# Tuning an antibody against D-alanine–poly(phosphoribitol) ligase subunit 2

The target, bacterial D-alanine–poly(phosphoribitol) ligase subunit 2: METHMEELLRILKELRPDIDFNEKKALIDDGVLDSFDIVALVGEIGETFDVQIGVEGLVPENFNTVQAILGLINRLRDGE

The starting antibody Fv: VH: EVTLKESGPALVKPTQTLTLTCTFSGFPQFNFAVEVGWIRQPPGKALEWLANIWLPEFEHYNPSLKNRLTISKDTSKNQVVLTMTNMDPVDTATYYCARRIRKSLPVWGQGTMVTVSS VL: DIQMTQSPSSLSASVGDRVTITCLASEDISGYLAWYQQKPGKAPKLLIYAADNLESGVPSRFSGSGSGTDYTLTISSLQPEDFATYYCQQHYGAYKTFGGGTKVEIK

A model of the two together, with the target as the first chain:
């Protein structure tokens, strides 16, 4: 059974195979992911993890690192 | 059918702050999703990207100008505002706003000429 | 930031000629490159997005190609309405840099 981190990394690699997500920080602030990428990512996360990322969750702090994205997923799954 | 229109002063004195407004329409269902960029072109010169915005806190600026630029978006007014401080005659240019889709700029405003002189 | 070097800066050509314009990126931009046409006094018009996708309504004589750092716009048979300045722009990084432009003039 795949961990949530493993599932998230697979989604990210499929979205942007040109990016090494293990080494990247500041994904939003440095423009590594743009609006087109975030829209696609949010859709795929919603389906894979059965969560709903609302507009209030669309802030750089939730997307600047893989760990931040995973943290957002886990908070939404916990109902927080 | 999305349209964009730039508005602002045609003449600005050196050292003053330029405020330009881009008003977009024809996309009311998803106005919060509209990403807008600002581009300028000095007479007879190349296009120069200035800034873009998708959502609040999702802004990027031309690094050579970032200390002078502020971009903001008011989805309730269907507007994006660019502010550029400390204007100089070298900033004389046509200023365009453009909508970003599919990692390109398929929709442009007609541009507004801004002259910076005494 | 990613620098775009566009060449040539200008060229002269006749109606019917095949025209090739190149853009070199200072780093791999993974095909996130657009081409625009601009006529005097007008806003730029998108021709090609994502390196090789023709924008709707653009004549099929326009095509884009390339990958990595090297990208090309081709006009297969130049028409009178194609005399314009052409710009590339990368959309890979945070800073959406333009090339310096290529002016296509009638010979």
């Amino acid at each position: 059974m795949e961990t949530h981190m493993e599932e998230l990394l697979r989604i990210l690699k499929e979205l942007r195979p040109d990016i090494d997500f293990n080494e990247k920080k500041a994904l939003i602030d440095d423009g590594v992911l743009d609006s087109f990428d975030i829209v696609a990512l949010v859709g795929e996360i919603g389906e894979t993890f059965d969560v709903q990322i609302g507009v209030e969750g669309l802030v750089p702090e939730n997307f600047n690192t893989v760990q931040a994205i995973l943290g957002l997923i886990n908070r939404l799954r916990d109902g927080e | 059918e999305v349209t964009l229109k730039e508005s602002g002063p045609a003449l600005v004195k050196p050292t003053q702050t330029l405020t330009l407004t881009c008003t977009f329409s024809g996309f009311p269902q998803f106005n919060f999703a509209v990403e807008v960029g600002w581009i300028r072109q000095p007479p007879g010169k190349a296009l120069e990207w200035l800034a873009n915005i998708w959502l609040p806190e999702f802004e990027h600026y031309n690094p050579s100008l970032k200390n002078r630029l502020t971009i903001s978006k008011d989805t309730s007014k269907n507007q994006v505002v660019l502010t550029m401080t400390n204007m100089d005659p070298v900033d004389t240019a046509t200023y365009y706003c453009a909508r970003r889709i599919r990692k390109s700029l398929p929709v442009w405003g007609q541009g507004t000429m801004v002259t910076v002189s005494s | 930031d990613i620098q775009m070097t566009q060449s040539p800066s200008s060229l002269s050509a006749s109606v019917g000629d095949r025209v090739t314009i190149t853009c070199l990126a200072s780093e791999d931009i993974s095909g996130y490159l657009a081409w625009y046409q601009q006529k005097p006094g007008k806003a730029p018009k998108l021709l090609i997005y994502a390196a090789d996708n023709l924008e709707s309504g653009v004549p099929s004589r326009f095509s884009g190609s390339g990958s990595g750092t090297d990208y090309t716009l081709t006009i297969s048979s130049l028409q009178p309405e194609d005399f314009a300045t052409y710009y590339c722009q990368q959309h890979y990084g945070a800073y959406k840099t333009f090339g310096g432009g290529t002016k296509v003039e009638i010979k």

The site combined a hydrophobic patch (target I28, I38, V39, V55 and L58 to P60) with a charged region (target R16, D18, D34 and D37). At the start, CDR-H2 covered much of the patch, CDR-H3 met D34 and D37, and the light chain reached R16 and D18. Numbering is sequential along each chain and follows no antibody scheme.

All structures and outcomes here were computed, not measured, and real binding may differ.

## Candidate 1

The first replacements were heavy-chain F32->I/L55->F. F32 had rested against target V55, and L55 against target L58. Introducing the pair decreased predicted affinity, so the start remained the working design.

F55 reached target I38 as well as L58, but I32 found no steady partner and several other contacts rearranged. Those disruptions may have outweighed the added packing.

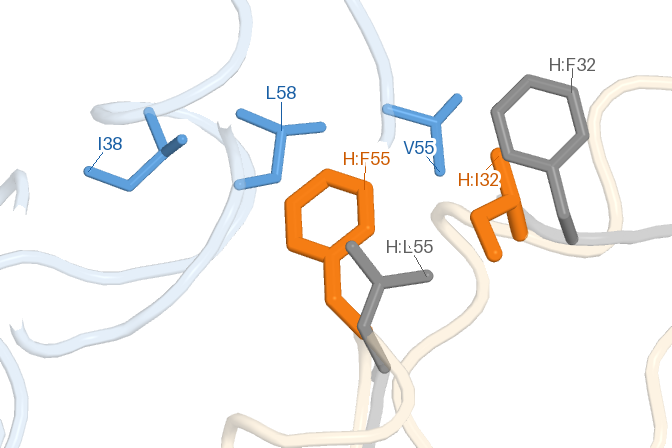
Heavy-chain F32->I/L55->F near target I38, V55 and L58, with old side chains gray, new ones orange and target residues blue. The close-ups each come from a single predicted structure, whose polar contacts are dashed; the text counts only contacts that most of the models share.

## Candidate 2

Light-chain Y32->R/Y92->A/G93->E replaced two tyrosines, hydrogen-bonded to target R16 and D18 respectively, and a glycine that grazed target G31. The model suggested that this greatly hindered recognition.

No reliable binding geometry emerged, so the loss of both hydrogen bonds is only a possible cause.

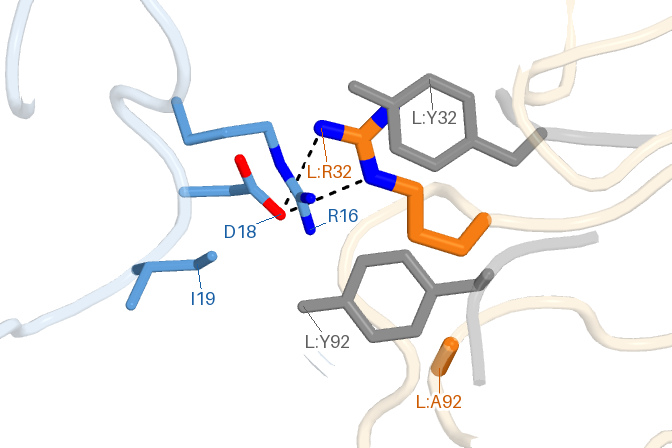
Light-chain Y32->R/Y92->A near target R16, D18 and I19.

## Candidate 3

Next came heavy-chain K103->R with light-chain Y32->R/Y92->R. K103 had formed salt bridges with target D34 and D37 and touched F36, while the tyrosines bonded to target R16 and D18. Relative to the working design, the predicted interaction was stronger, and all three replacements were kept.

R103 preserved those lysine contacts, R32 formed a salt bridge with target D37, and R92 formed one with target D18. Pairing with these acids probably outweighed having both light-chain arginines near the target's positive R16.

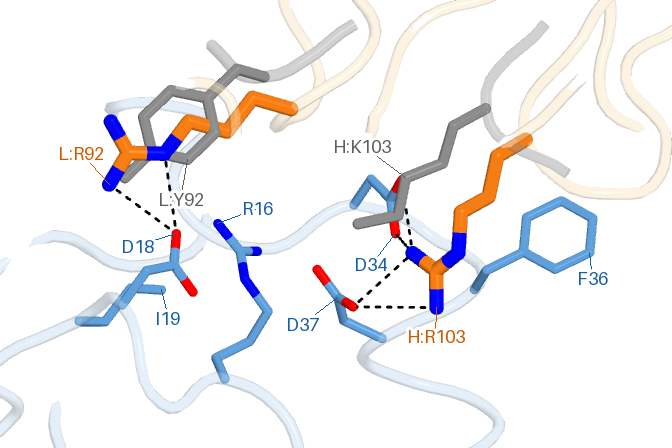
Light-chain Y92->R and heavy-chain K103->R near target R16, D18, D34, F36 and D37.

## Candidate 4

Heavy-chain R100->I was paired with light-chain Y95->F. R100 had a salt bridge to target D34 and a hydrogen bond to S35; Y95 bonded to the target's D29 backbone and lay against D30 and G31. In the prediction, the pair seemed to help binding and was carried forward.

I100 made no lasting contact, F95 kept only the packing, and heavy-chain R103 settled against target D34. With polar bonds lost, the contacts do not readily explain the gain.

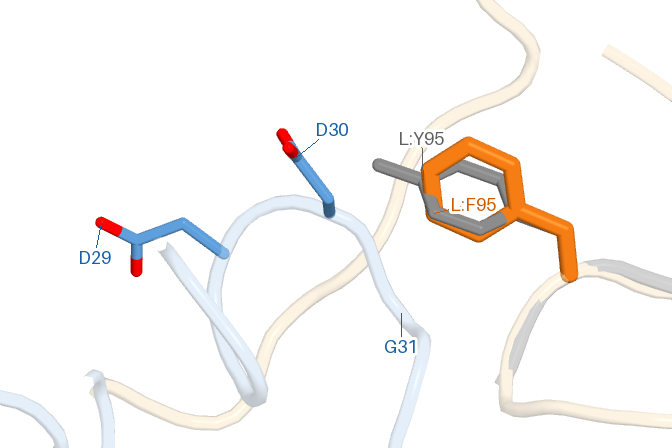
Light-chain Y95->F near target D29, D30 and G31.

## Candidate 5

This candidate combined heavy-chain W54->F with light-chain R32->Y/A94->G. W54 had covered target S35, I38 and V39, and R32 lay against target R16. A94 touched target G31 and D34, sharing a backbone hydrogen bond with G31. The replacements reduced predicted affinity.

F54 kept the same partners and Y32 hydrogen-bonded to target R16, but G94 retained only its backbone bond. Losing alanine's methyl group may have loosened the fit.

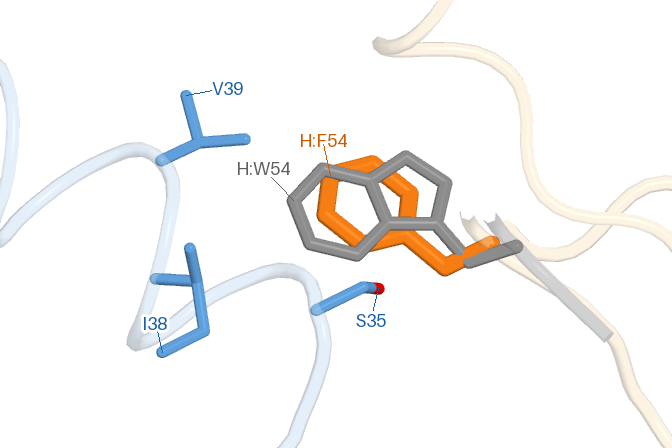
Heavy-chain W54->F near target S35, I38 and V39.

## Candidate 6

Heavy-chain L55->W and light-chain G93->Y enlarged a leucine touching target L58 and a glycine skimming target G31, V32 and D34. Introducing both rings decreased the computed affinity.

W55 added target V55, and Y93 lay against target G31 and V32. Heavy-chain R103 also came close to target R16, a possible repulsion, but the contacts offer no firm explanation.

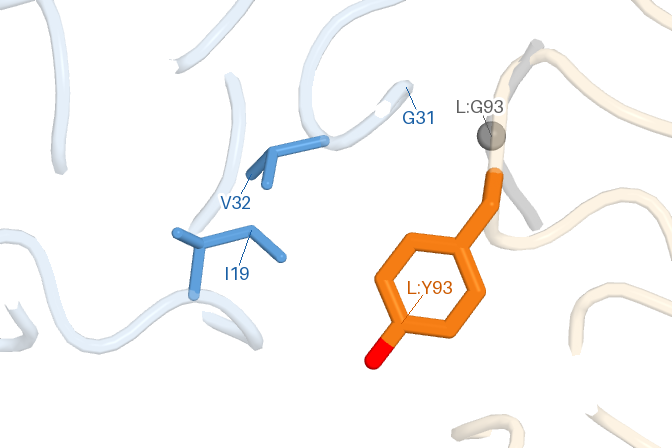
Light-chain G93->Y near target I19, G31 and V32.

## Candidate 7

In heavy-chain F30->S/H60->F/P106->D, only H60 had held a steady contact, a hydrogen bond to the target's I28 backbone. The model suggested enhanced recognition, and this became the working design.

F60 merely brushed target I28 and L33, while S30 and D106 made no stable contact. Nearby, heavy-chain F58 gained target I38, so better hydrophobic packing may have contributed, though no single replacement can be credited.

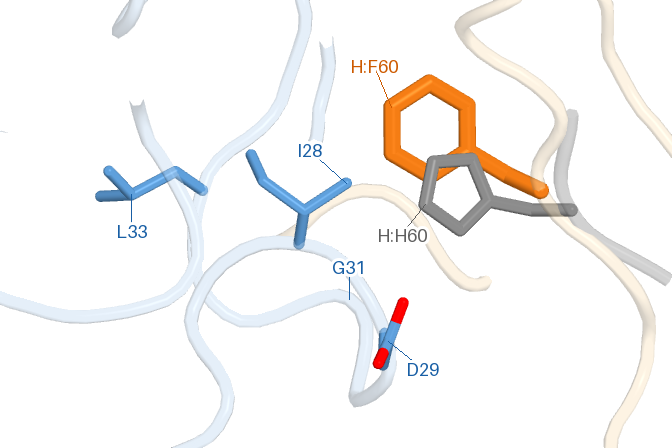
Heavy-chain H60->F near target I28, D29, G31 and L33.

## Candidate 8

Heavy-chain F32->P and light-chain G93->N changed the ring resting on target V55 and the glycine near target G31, V32 and D34. The modelled interaction was weaker than the working design's.

P32 lost hold of target V55, and N93 only grazed target G31. As with isoleucine earlier, removing the ring may have cost useful packing.

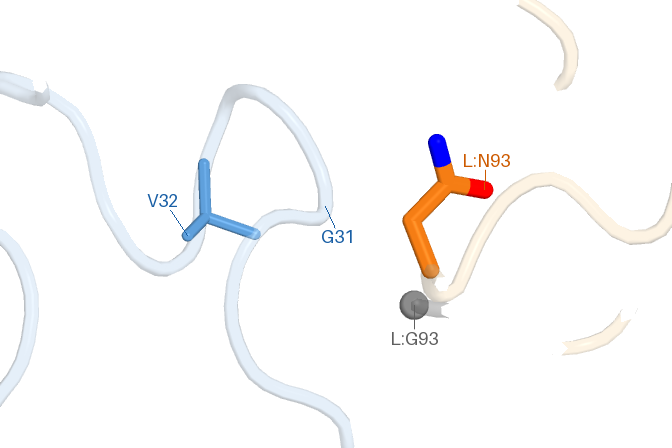
Light-chain G93->N near target G31 and V32.

## Candidate 9

Heavy-chain R103->Y came with light-chain R32->S/G93->S. R103 had bridged target D34 and D37 and leaned on F36, R32 touched target R16, and G93 made only glancing contacts. Predicted binding seemed to suffer badly.

Y103 kept target F36 but neither salt bridge, S32 lost contact, and S93 bonded to the target's G31 backbone. Removing positive charge beside the aspartates was probably the main cost.

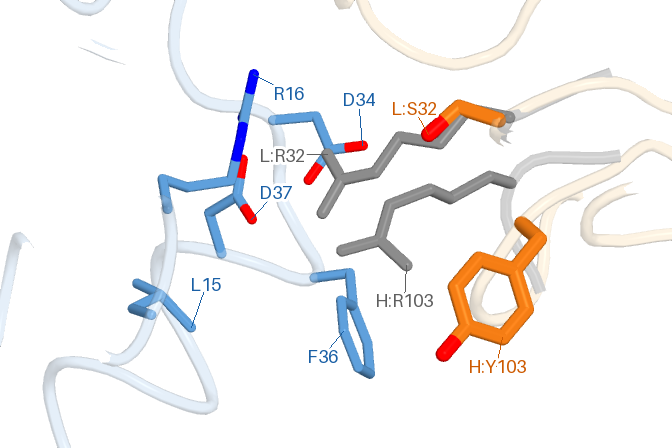
Heavy-chain R103->Y and light-chain R32->S near target R16, D34, F36 and D37.

## Candidate 10

Heavy-chain R103->N and light-chain A94->R altered the arginine bridging target D34 and D37 and the alanine bonded to target G31. These replacements sharply reduced expected affinity.

The antibody shifted on the target. N103 touched target D34 without a salt bridge, R94 lost the backbone bond, and light-chain R92 lost hydrogen bonds too. Both the missing charge at 103 and the bulk at 94 could have contributed.

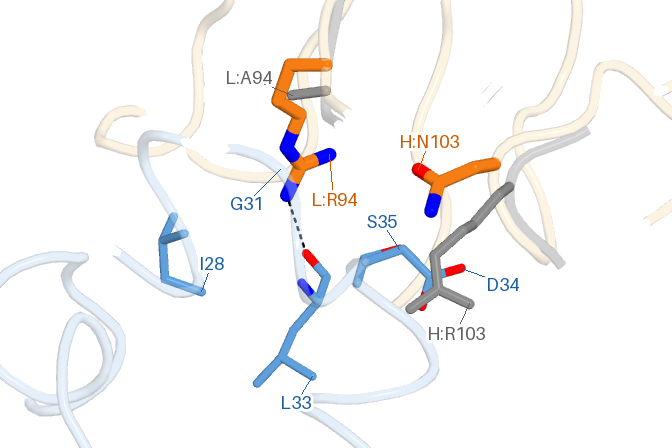
Light-chain A94->R and heavy-chain R103->N near target I28, G31 and D34, with the old binder laid onto the new pose.

## Candidate 11

Heavy-chain F32->W and light-chain A94->L enlarged the ring on target V55 and the alanine against target G31 and D34. Introducing them greatly decreased predicted affinity.

W32 still met target V55. L94 touched target G31 but lost the backbone bond and the D34 contact, and other light-chain contacts fell away. Leucine may have been too bulky for the loop to sit closely.

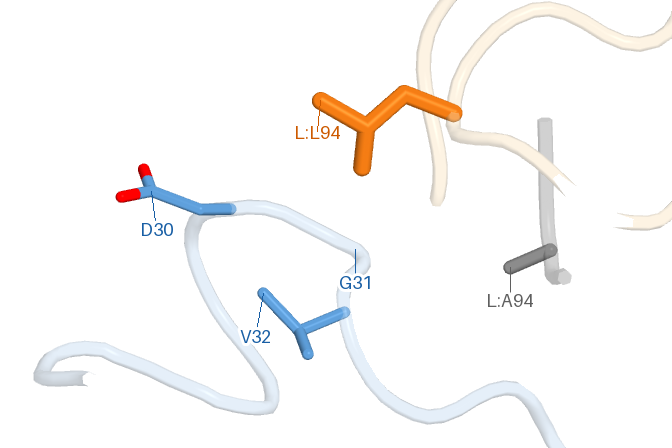
Light-chain A94->L near target D30, G31 and V32, with the old binder laid onto the new pose.

## Candidate 12

Heavy-chain F58->L accompanied light-chain A94->Y. F58 had nestled among target I28, I38, L58, V59 and P60, while A94 sat against target G31 and D34. The model suggested much poorer recognition.

The new leucine retained only target P60. Y94 preserved the backbone bond but traded target D34 for D30. Withdrawing the ring from the hydrophobic patch was a likely cost, though the tyrosine may share the blame.

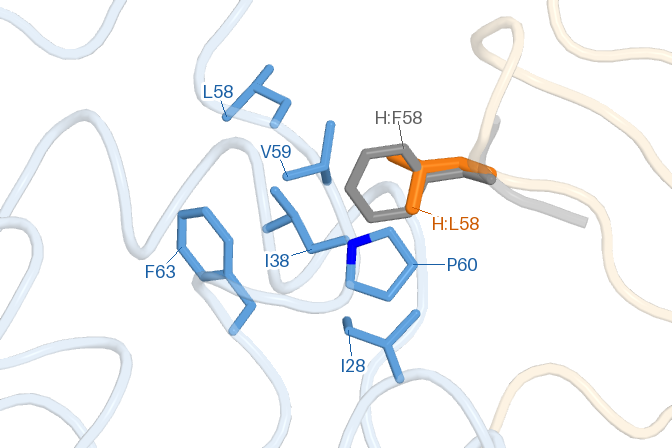
Heavy-chain F58->L near target I28, I38, L58, V59 and P60.

## Candidate 13

Heavy-chain I101->M and light-chain A94->N replaced an isoleucine grazing target F36 and the alanine against target G31 and D34. Relative to the working design, the computed interaction was weaker.

M101 had no steady partner, and N94 kept alanine's contacts, leaving the drop largely unexplained. Partly burying a polar amide is one possibility.

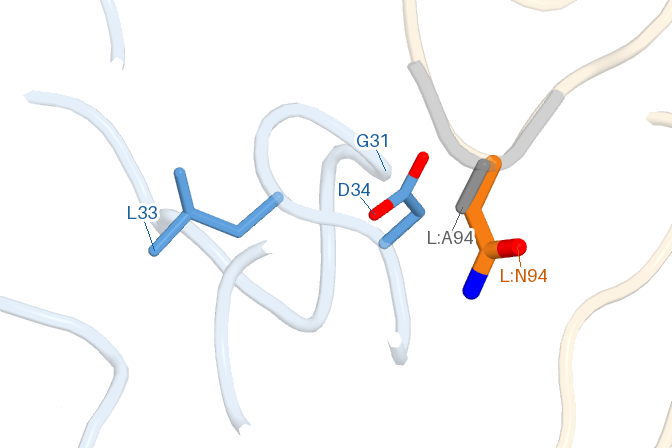
Light-chain A94->N near target G31, L33 and D34.

## Candidate 14

Heavy-chain E57->G joined light-chain R92->K/G93->T. E57 had touched target P60 near the like-charged E61, R92 bonded to target R16 and D18, and G93 skimmed the surface around target G31. The combination seemed to hurt modelled binding.

K92 kept the salt bridge to target D18 but lost the bond to its backbone, and T93 added little. G57 scarcely reached target P60, and heavy-chain F58 lost target I38. Several small losses may have added up.

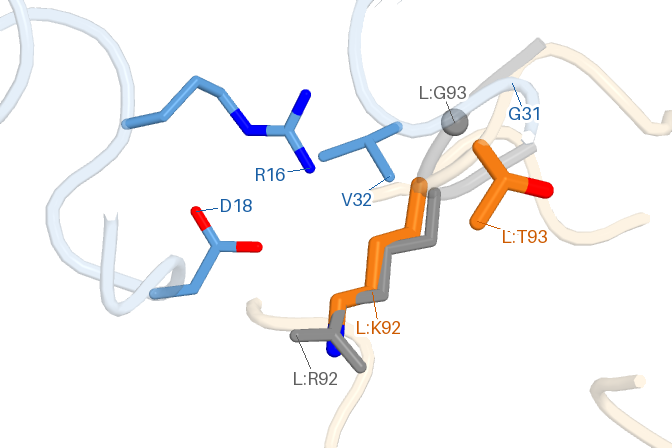
Light-chain R92->K/G93->T near target R16, D18, G31 and V32.

## Candidate 15

Heavy-chain W54->F/E57->D came with light-chain R32->Y. W54 had covered target S35, I38 and V39, E57 touched target P60, and R32 met target R16. The replacements were roughly neutral for predicted affinity and were not kept.

All those contacts survived, and Y32 added a hydrogen bond to target R16. Candidate 5 shared two of these replacements, which points to light-chain A94->G as its liability, unless D57 compensated here.

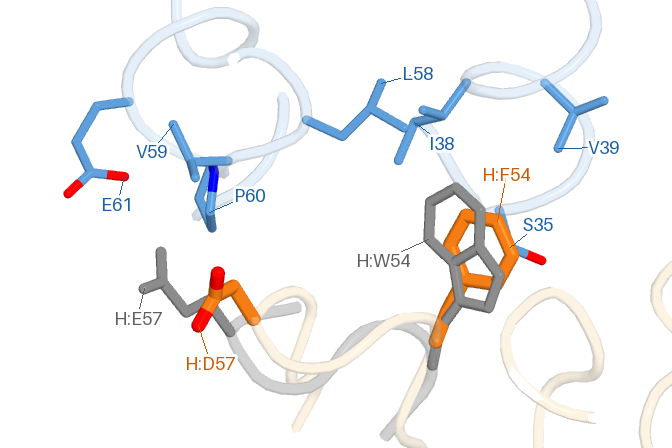
Heavy-chain W54->F/E57->D near target S35, I38, V39, P60 and E61.

## Candidate 16

Heavy-chain W54->Y/F58->R/R102->L changed two rings on the hydrophobic patch and an arginine brushing target F36. Introducing the trio greatly decreased expected affinity.

The model could not place the antibody reliably, so new contacts are unknown. Putting a charge at position 58, among nonpolar target residues, is a plausible cause.

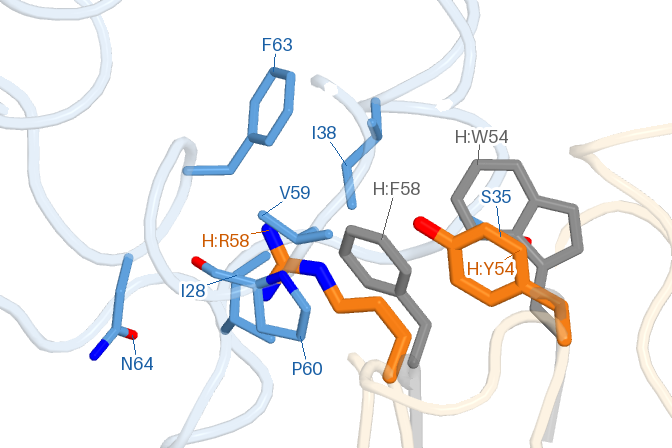
Heavy-chain W54->Y/F58->R near target I28, S35, I38, V59 and P60, with the variant laid onto the earlier design's pose.

## The resulting design

Candidate 7 was the overall best, with a confidently modelled interface and far better predicted binding than the start. It carried heavy-chain F30->S/H60->F/R100->I/K103->R/P106->D and light-chain Y32->R/Y92->R/Y95->F.

Its sequence: VH: EVTLKESGPALVKPTQTLTLTCTFSGFPQSNFAVEVGWIRQPPGKALEWLANIWLPEFEFYNPSLKNRLTISKDTSKNQVVLTMTNMDPVDTATYYCARIIRRSLDVWGQGTMVTVSS VL: DIQMTQSPSSLSASVGDRVTITCLASEDISGRLAWYQQKPGKAPKLLIYAADNLESGVPSRFSGSGSGTDYTLTISSLQPEDFATYYCQQHRGAFKTFGGGTKVEIK

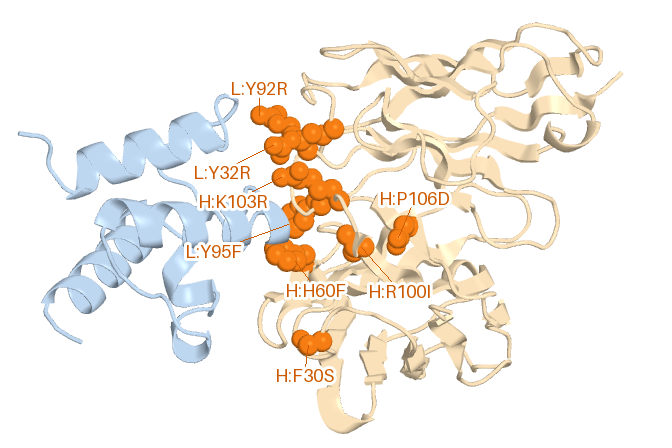
The final complex, with the target pale blue, the binder pale orange and side chains that differ from the start as orange spheres.

## What this target wants

Because replacements always came in groups, each preference is an inference. The predictions favor positive charge facing the target's aspartates: arginine at heavy-chain 103 for D34 and D37, and at light-chain 92 for D18. Light-chain 32 appeared to accept arginine or tyrosine.

On the hydrophobic patch, they favor aromatic side chains: phenylalanine at heavy-chain 58 and 32, and tryptophan or perhaps phenylalanine at 54, with leucine beside it at 55. Against target G31, they favor light-chain G93, A94 and F95, with alanine supplying a backbone hydrogen bond and compact packing.

The predictions argue against removing the charge at heavy-chain 103, replacing the ring at heavy-chain 58, or making light-chain 94 either larger or smaller.